# Mutating a minibinder against an RlpA-like barrel protein

An arginine on one of the target's helices stands out in this site, with both helix 1 and helix 3 of a 70-residue minibinder resting against it. The target is an RlpA-like protein double-psi beta-barrel domain-containing protein from unclassified Candidatus Omnitrophota, and the sequence may be just one domain of it. All complexes here are computer models, and all outcomes are predictions drawn from them.

Target: MSPVAYQAENAKIASWYGGGEKLNKYTASGEIFDPASLTCASWDYRFDTLLRVTNIGNGRSVIVRVNDRGPNKRLGRAIDLTKYAFSKIADIEEGLIATRIEEIK

Starting binder: SRQERASRRLPQAAALAALGDPERGKREFARQVRELMRIVPRGERREFLRYVRALVRLIERHERARRAAQ

That arginine, Arg74, lies between Lys73 and Leu75. The site continues over the target's loop residues Gly76, Arg77, Ile56 and Leu96 and its strand residues Ile13 and Ile97. Mutations always refer to the binder, and each mutant is built on and compared with the incumbent, the best design so far.

## L19V and Q32M

What happens when helix 1 takes valine at position 19 and helix 2 takes methionine at 32?

Result: The mutant ranks higher and becomes the incumbent. Leu19 packs against the target's Ala8 and Ile56, whereas the shorter Val19 keeps Ile56. The binder's Ala15 now reaches target Ala11, and its Ser7 packs on Arg74. Neither residue at 32 makes steady contact. Helix 1 may settle differently, but the credit cannot be divided between the mutations.

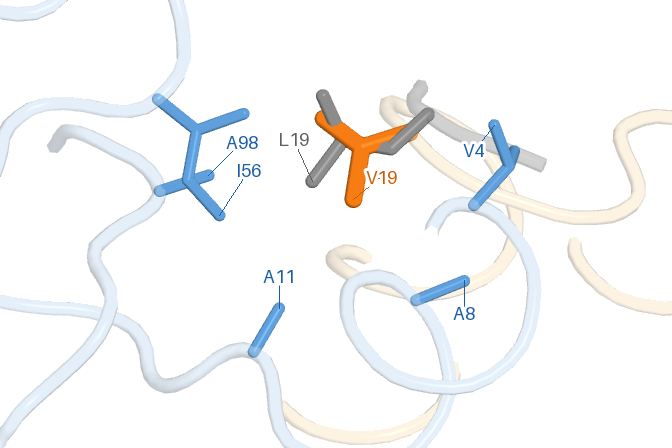
L19V near target Ala8, Ala11 and Ile56, with the old side chain gray, the new one orange and target residues blue. Here and below, any dashes link polar atoms that lie close in one sampled model; the description keeps to bonds found in a majority of the models.

## P11Y and E44A

How does the binder fare with tyrosine at 11 in helix 1 and alanine at 44 in helix 3?

Result: It is predicted to bind far more weakly, in a different pose. Pro11 rests on the target's Ile13 and Gly76, but Tyr11 ends up against Ile56 and Gly57. Ala44 loses the glutamate's salt bridge to target Arg74. Added bulk, lost charge pairing or both could be responsible.

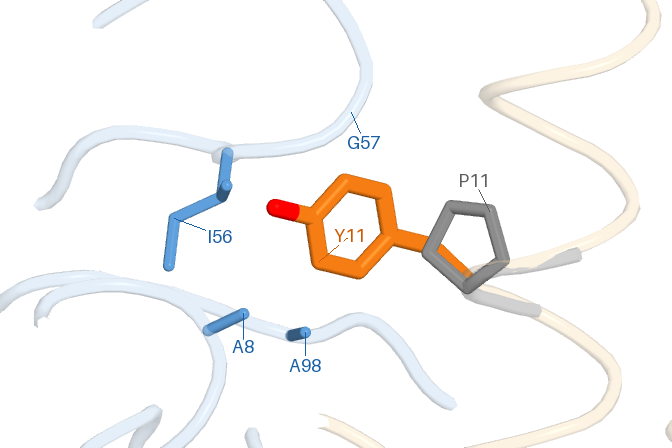
P11Y near target Ile56 and Gly57, with the old binder laid onto the new pose.

## Q3E

What does a negative charge near the start of helix 1 do?

Result: Q3E is expected to reduce affinity. Gln3 only grazes the target's Arg74, and Glu3 has no lasting target contact. Although glutamate can pair with arginine, no salt bridge forms here.

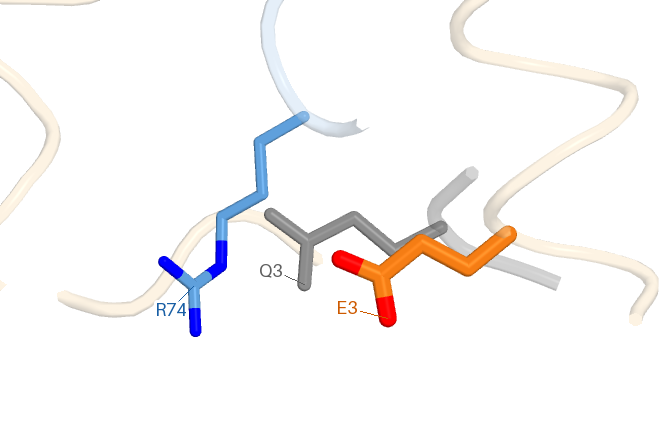
Q3E with target Arg74.

## R8T and Y51M

What follows from threonine at 8 in helix 1 together with methionine at 51 in helix 3?

Result: The mutant ranks far lower, and no reliable pose emerges. In the incumbent, Arg8 brushes the target's Asp44 and Gly76, while Tyr51 packs on Leu75, Arg77 and Leu96 and hydrogen-bonds to the Leu75 backbone. Methionine has neither the ring nor the hydroxyl, a plausible cost, though R8T may also contribute.

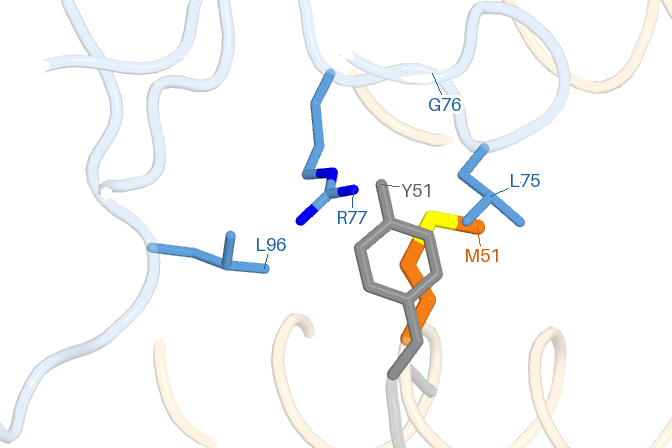
Y51M with target Leu75, Gly76, Arg77 and Leu96.

## R24Y

How does exchanging arginine for tyrosine in helix 2 affect the prediction?

Result: Predicted binding is much weaker. Neither side chain touches the target steadily, though the binder's Glu4 loses its packing on target Lys73. The contacts do not explain so large a drop.

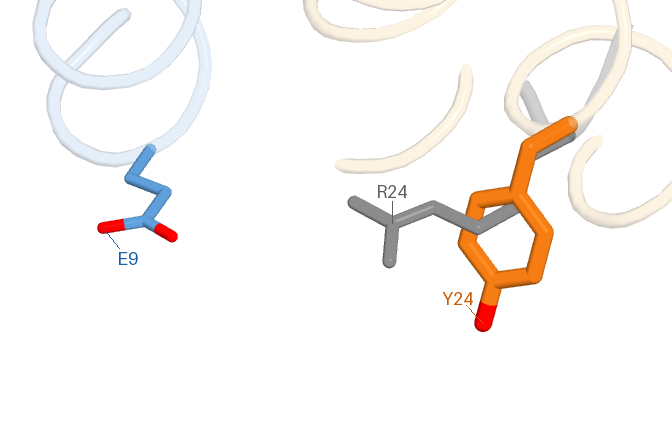
R24Y with target Glu9.

## Q3W and H62F

What comes of placing tryptophan at 3 in helix 1 and phenylalanine at 62 in helix 3?

Result: This pair is inferior by the score. Trp3 trades a faint contact with the target's Arg74 for packing on Leu75. Phe62 packs on Ile56, Gly57 and Ala98, where histidine only skims the latter two, and the binder's Glu47 gains Leu75. However, binder residues Glu4, Ser7 and Ala15 lose packing on Lys73, Arg74 and Ala11, respectively, so the rings may gain their contacts at the expense of helix 1.

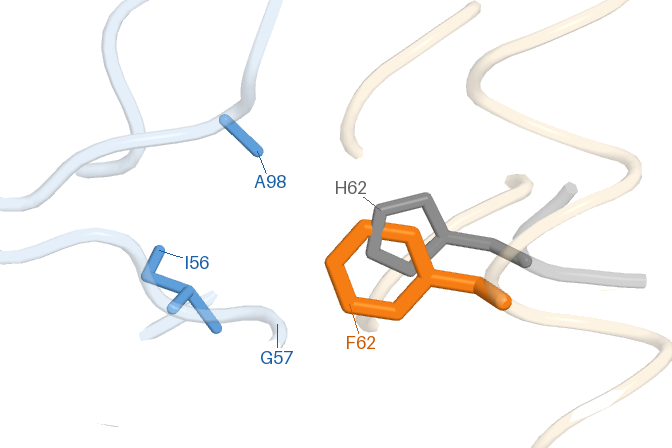
H62F with target Ile56, Gly57 and Ala98.

## L58F

How does an aromatic ring compare with leucine at 58 in helix 3?

Result: The mutant ranks far below the incumbent, and its pose shifts. Leu58 sits on the target's Leu96 and Ile97, whereas Phe58 lies against Ala98. The binder's Arg61 loses its hydrogen bond to the Leu96 backbone, Ala15 leaves Ala11, and Val19 moves from Ile56 to Val4. The ring seems too large to take leucine's place.

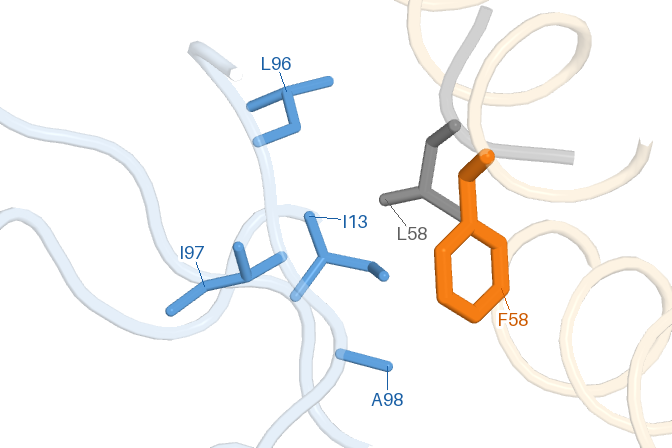
L58F with target Leu96, Ile97 and Ala98.

## P11T

What is the effect of threonine in place of the proline within helix 1?

Result: P11T is expected to enhance affinity and is carried forward. Thr11 keeps proline's packing on the target's Ile13 and Gly76 and adds a hydrogen bond to the Leu75 backbone. The binder's Ser7 shifts its packing from Arg74 to Leu75, while Leu55 and Leu58 lose Ile13 and Leu96, respectively. Threonine probably suits this spot because it is compact and, unlike proline, can donate hydrogen bonds.

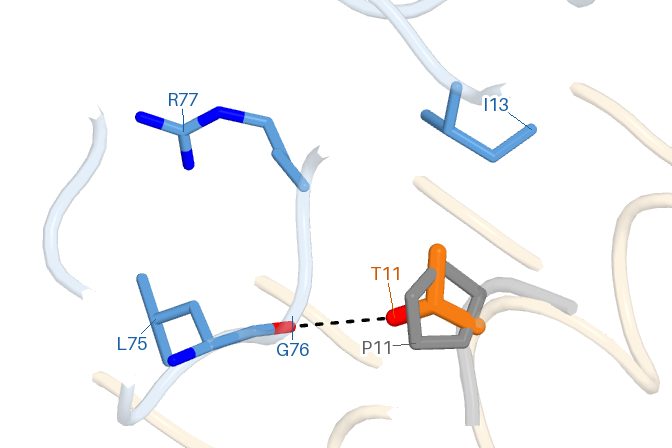
P11T with target Ile13, Leu75 and Gly76.

## R8N

What happens when Arg8 in helix 1 becomes the shorter, neutral asparagine?

Result: Expected affinity falls sharply. Both side chains make only glancing contact with the target's Gly76, yet the binder's Ala15 comes away from Ala11 and Ile13. Arginine may help through its charge or its greater tendency to form helix, but its direct contacts do not account for the difference.

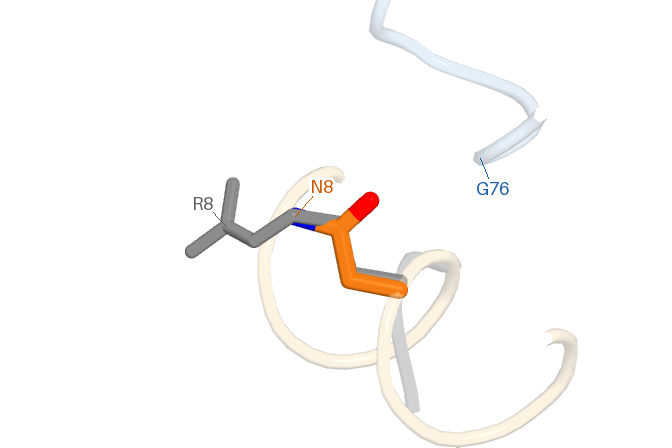
R8N with target Gly76.

## R8H and V19I

How do histidine at 8 and isoleucine at 19, both in helix 1, fare together?

Result: They rank much lower. Ile19 packs on the target's Ala8 and Ile56, as Val19 does in this incumbent. His8 loses the light touch on Gly76, and the binder's Ala15 again leaves Ala11 and Ile13. The resemblance to R8N points toward position 8, without clearing V19I.

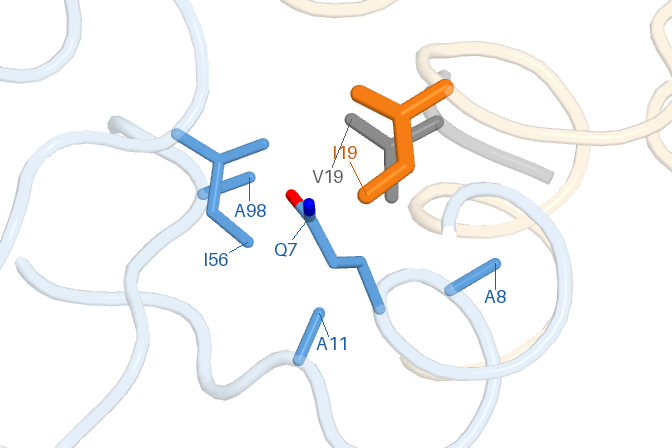
V19I with target Ala8, Ala11 and Ile56.

## E47V and L55N

What if helix 3 swaps an acid for valine at 47 and leucine for asparagine at 55?

Result: The mutant is predicted to bind more weakly. Contacts look unchanged, with position 47 grazing the target's Leu75 and position 55 packing on Leu96. Polar asparagine is probably a poorer partner for leucine, although removing the charge at 47 could also matter.

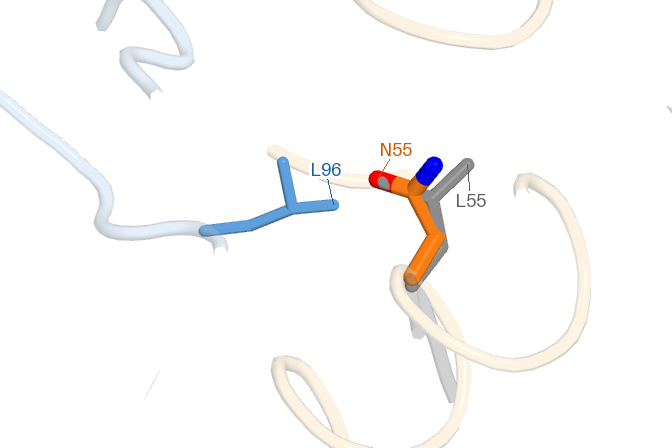
L55N with target Leu96.

## E4Y and G20F

How does helix 1 respond to tyrosine at 4 and phenylalanine at 20?

Result: The design is far inferior by the score. Tyr4 packs on the target's Lys73 as glutamate does, but offers it no opposite charge. Where Gly20 hardly reaches Ala8, Phe20 covers Val4, Gln7, Ala8 and Ala11. The binder's Leu55 regains Ile13, while its Ala15 loses Ala11. More contact evidently does not ensure a better prediction, and either mutation could be the cause.

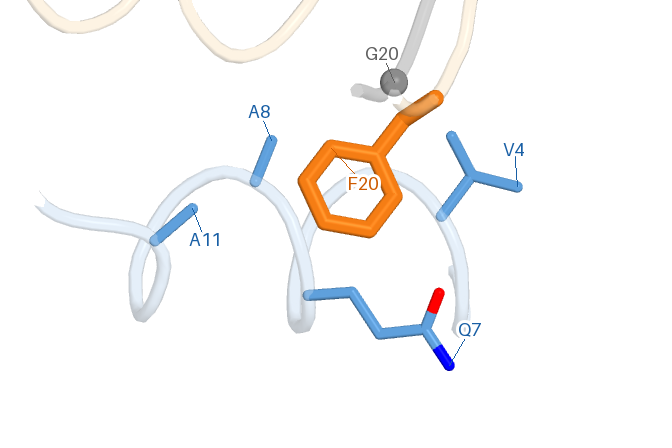
G20F with target Val4, Gln7, Ala8 and Ala11.

## T11F

What does phenylalanine do at position 11 of helix 1?

Result: It ranks far lower, and the model cannot place the binder with confidence. Thr11 fits against the target's Ile13 and Gly76 and hydrogen-bonds to the Leu75 backbone. Phenylalanine is much larger and lacks a hydroxyl. Together with the tyrosine mutant, this suggests there is little room for a ring.

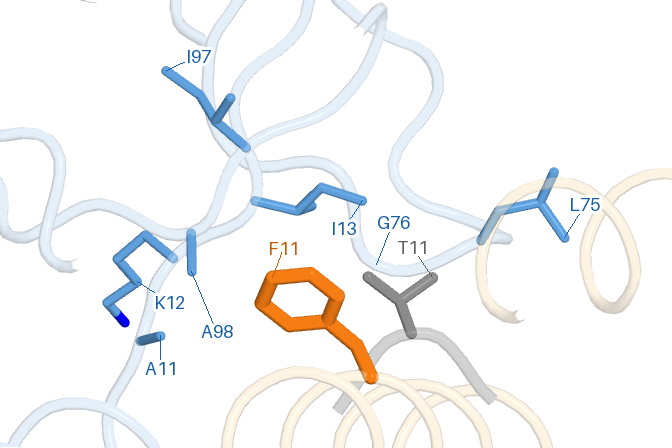
T11F with target Ile13, Leu75 and Gly76.

## A15V and V19P

What is the outcome of valine at 15 and proline at 19, one turn apart in helix 1?

Result: The pair is expected to reduce affinity greatly. Val15 adds the target's Ala8 to alanine's contacts with Ala11 and Ile13, while Pro19 keeps Ile56 but loses Ala8. Proline may distort the helix, and valine favors helix less than alanine does, so neither can be singled out.

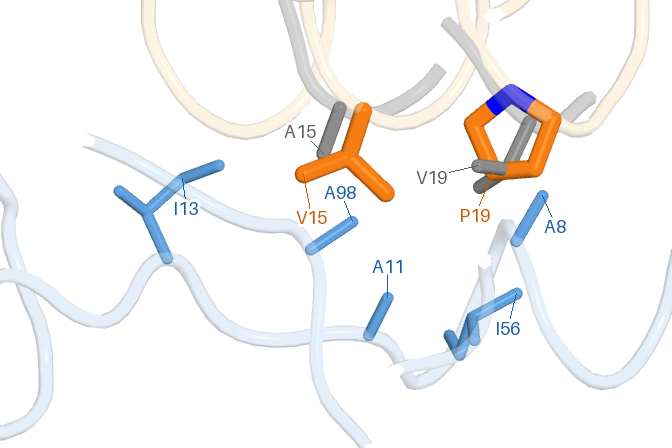
V19P and A15V with target Ala8, Ala11, Ile13 and Ile56.

## Q3L and A15L

How do leucines at 3 and 15 in helix 1 compare with glutamine and alanine?

Result: The mutant is predicted to bind more tightly and becomes the incumbent. Leu3 gives up the hydrogen bond that Gln3 by now makes to the target's Arg74. Leu15 retains Ala11 and Ile13 and extends to Lys12 and Ala98. The binder's Val19 gains a backbone hydrogen bond to Gln7, and its Phe48 packs on Arg74 and Leu75. Leucine filling out a largely nonpolar patch is a plausible explanation, though A15L is never tested alone.

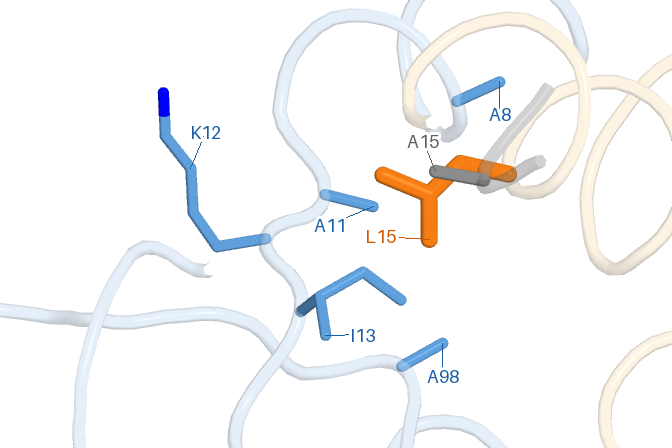
A15L with target Ala11, Lys12, Ile13 and Ala98.

## E47K and Y51A

What happens with lysine at 47 and alanine at 51 in helix 3?

Result: The mutant ranks far lower and yields no trustworthy pose. In the incumbent, Glu47 forms a salt bridge with the target's Arg74 and packs on Leu75, and lysine reverses that charge. Alanine removes the tyrosine that spans Leu75, Arg77 and Leu96 and hydrogen-bonds to the Leu75 backbone. Either loss could unseat the helix.

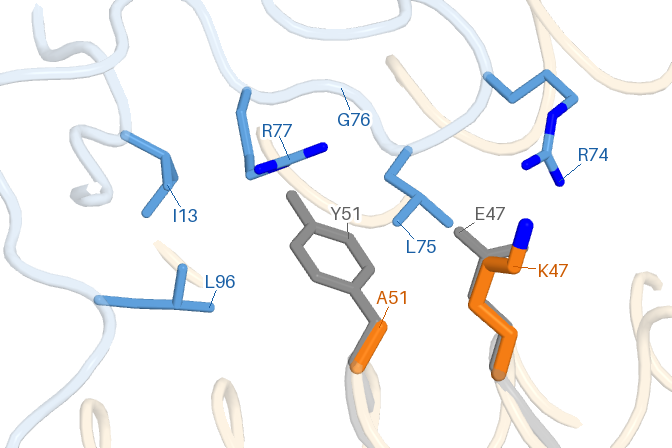
Y51A and E47K with target Arg74, Leu75, Arg77 and Leu96, the mutant laid onto the earlier design's pose.

## The overall best design

The best design carries Q3L, P11T, A15L, L19V and Q32M. It ranks far above the start, and its interface is predicted with confidence.

Final binder: SRLERASRRLTQAALLAAVGDPERGKREFARMVRELMRIVPRGERREFLRYVRALVRLIERHERARRAAQ

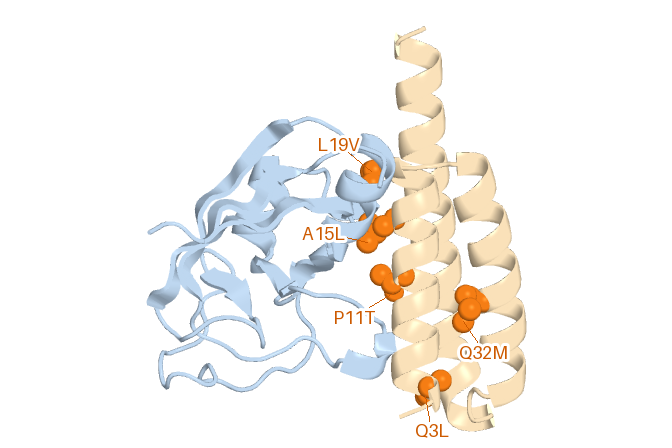
The final complex, with the target pale blue, the binder pale orange and side chains that differ from the start as orange spheres.

## What this target wants from a binder

Along helix 1, the predictions favor a compact residue at 11 against the target's Ile13 and Gly76. Threonine does best among those tried, although its hydrogen bond to Leu75 is not seen in the final model. Leu15 against the Lys12–Ile13 strand and Val19 against Ala8 and Ile56 are also favored, each as part of a double mutant. The binder's Glu4 rests on Lys73, and its Ser7 hydrogen-bonds to the Arg74 backbone.

Along helix 3, the favored design offers Glu44 and Glu47 to the target's Arg74, and Arg61 to Glu94. Between them, Phe48 and Tyr51 cover Leu75, while Ala54, Leu55 and Leu58 give Leu96 nonpolar partners. Both mutants lacking Tyr51 lose a dependable pose, though each carries a second mutation.

The predictions argue against rings at 11 or 58, glutamate at 3, and replacing Arg8 or Arg24, despite how little those arginines touch the target. Less certainly, they disfavor proline at 19, a polar residue at 55, removing the acids facing Arg74, and adding aromatic bulk at the edges of the interface.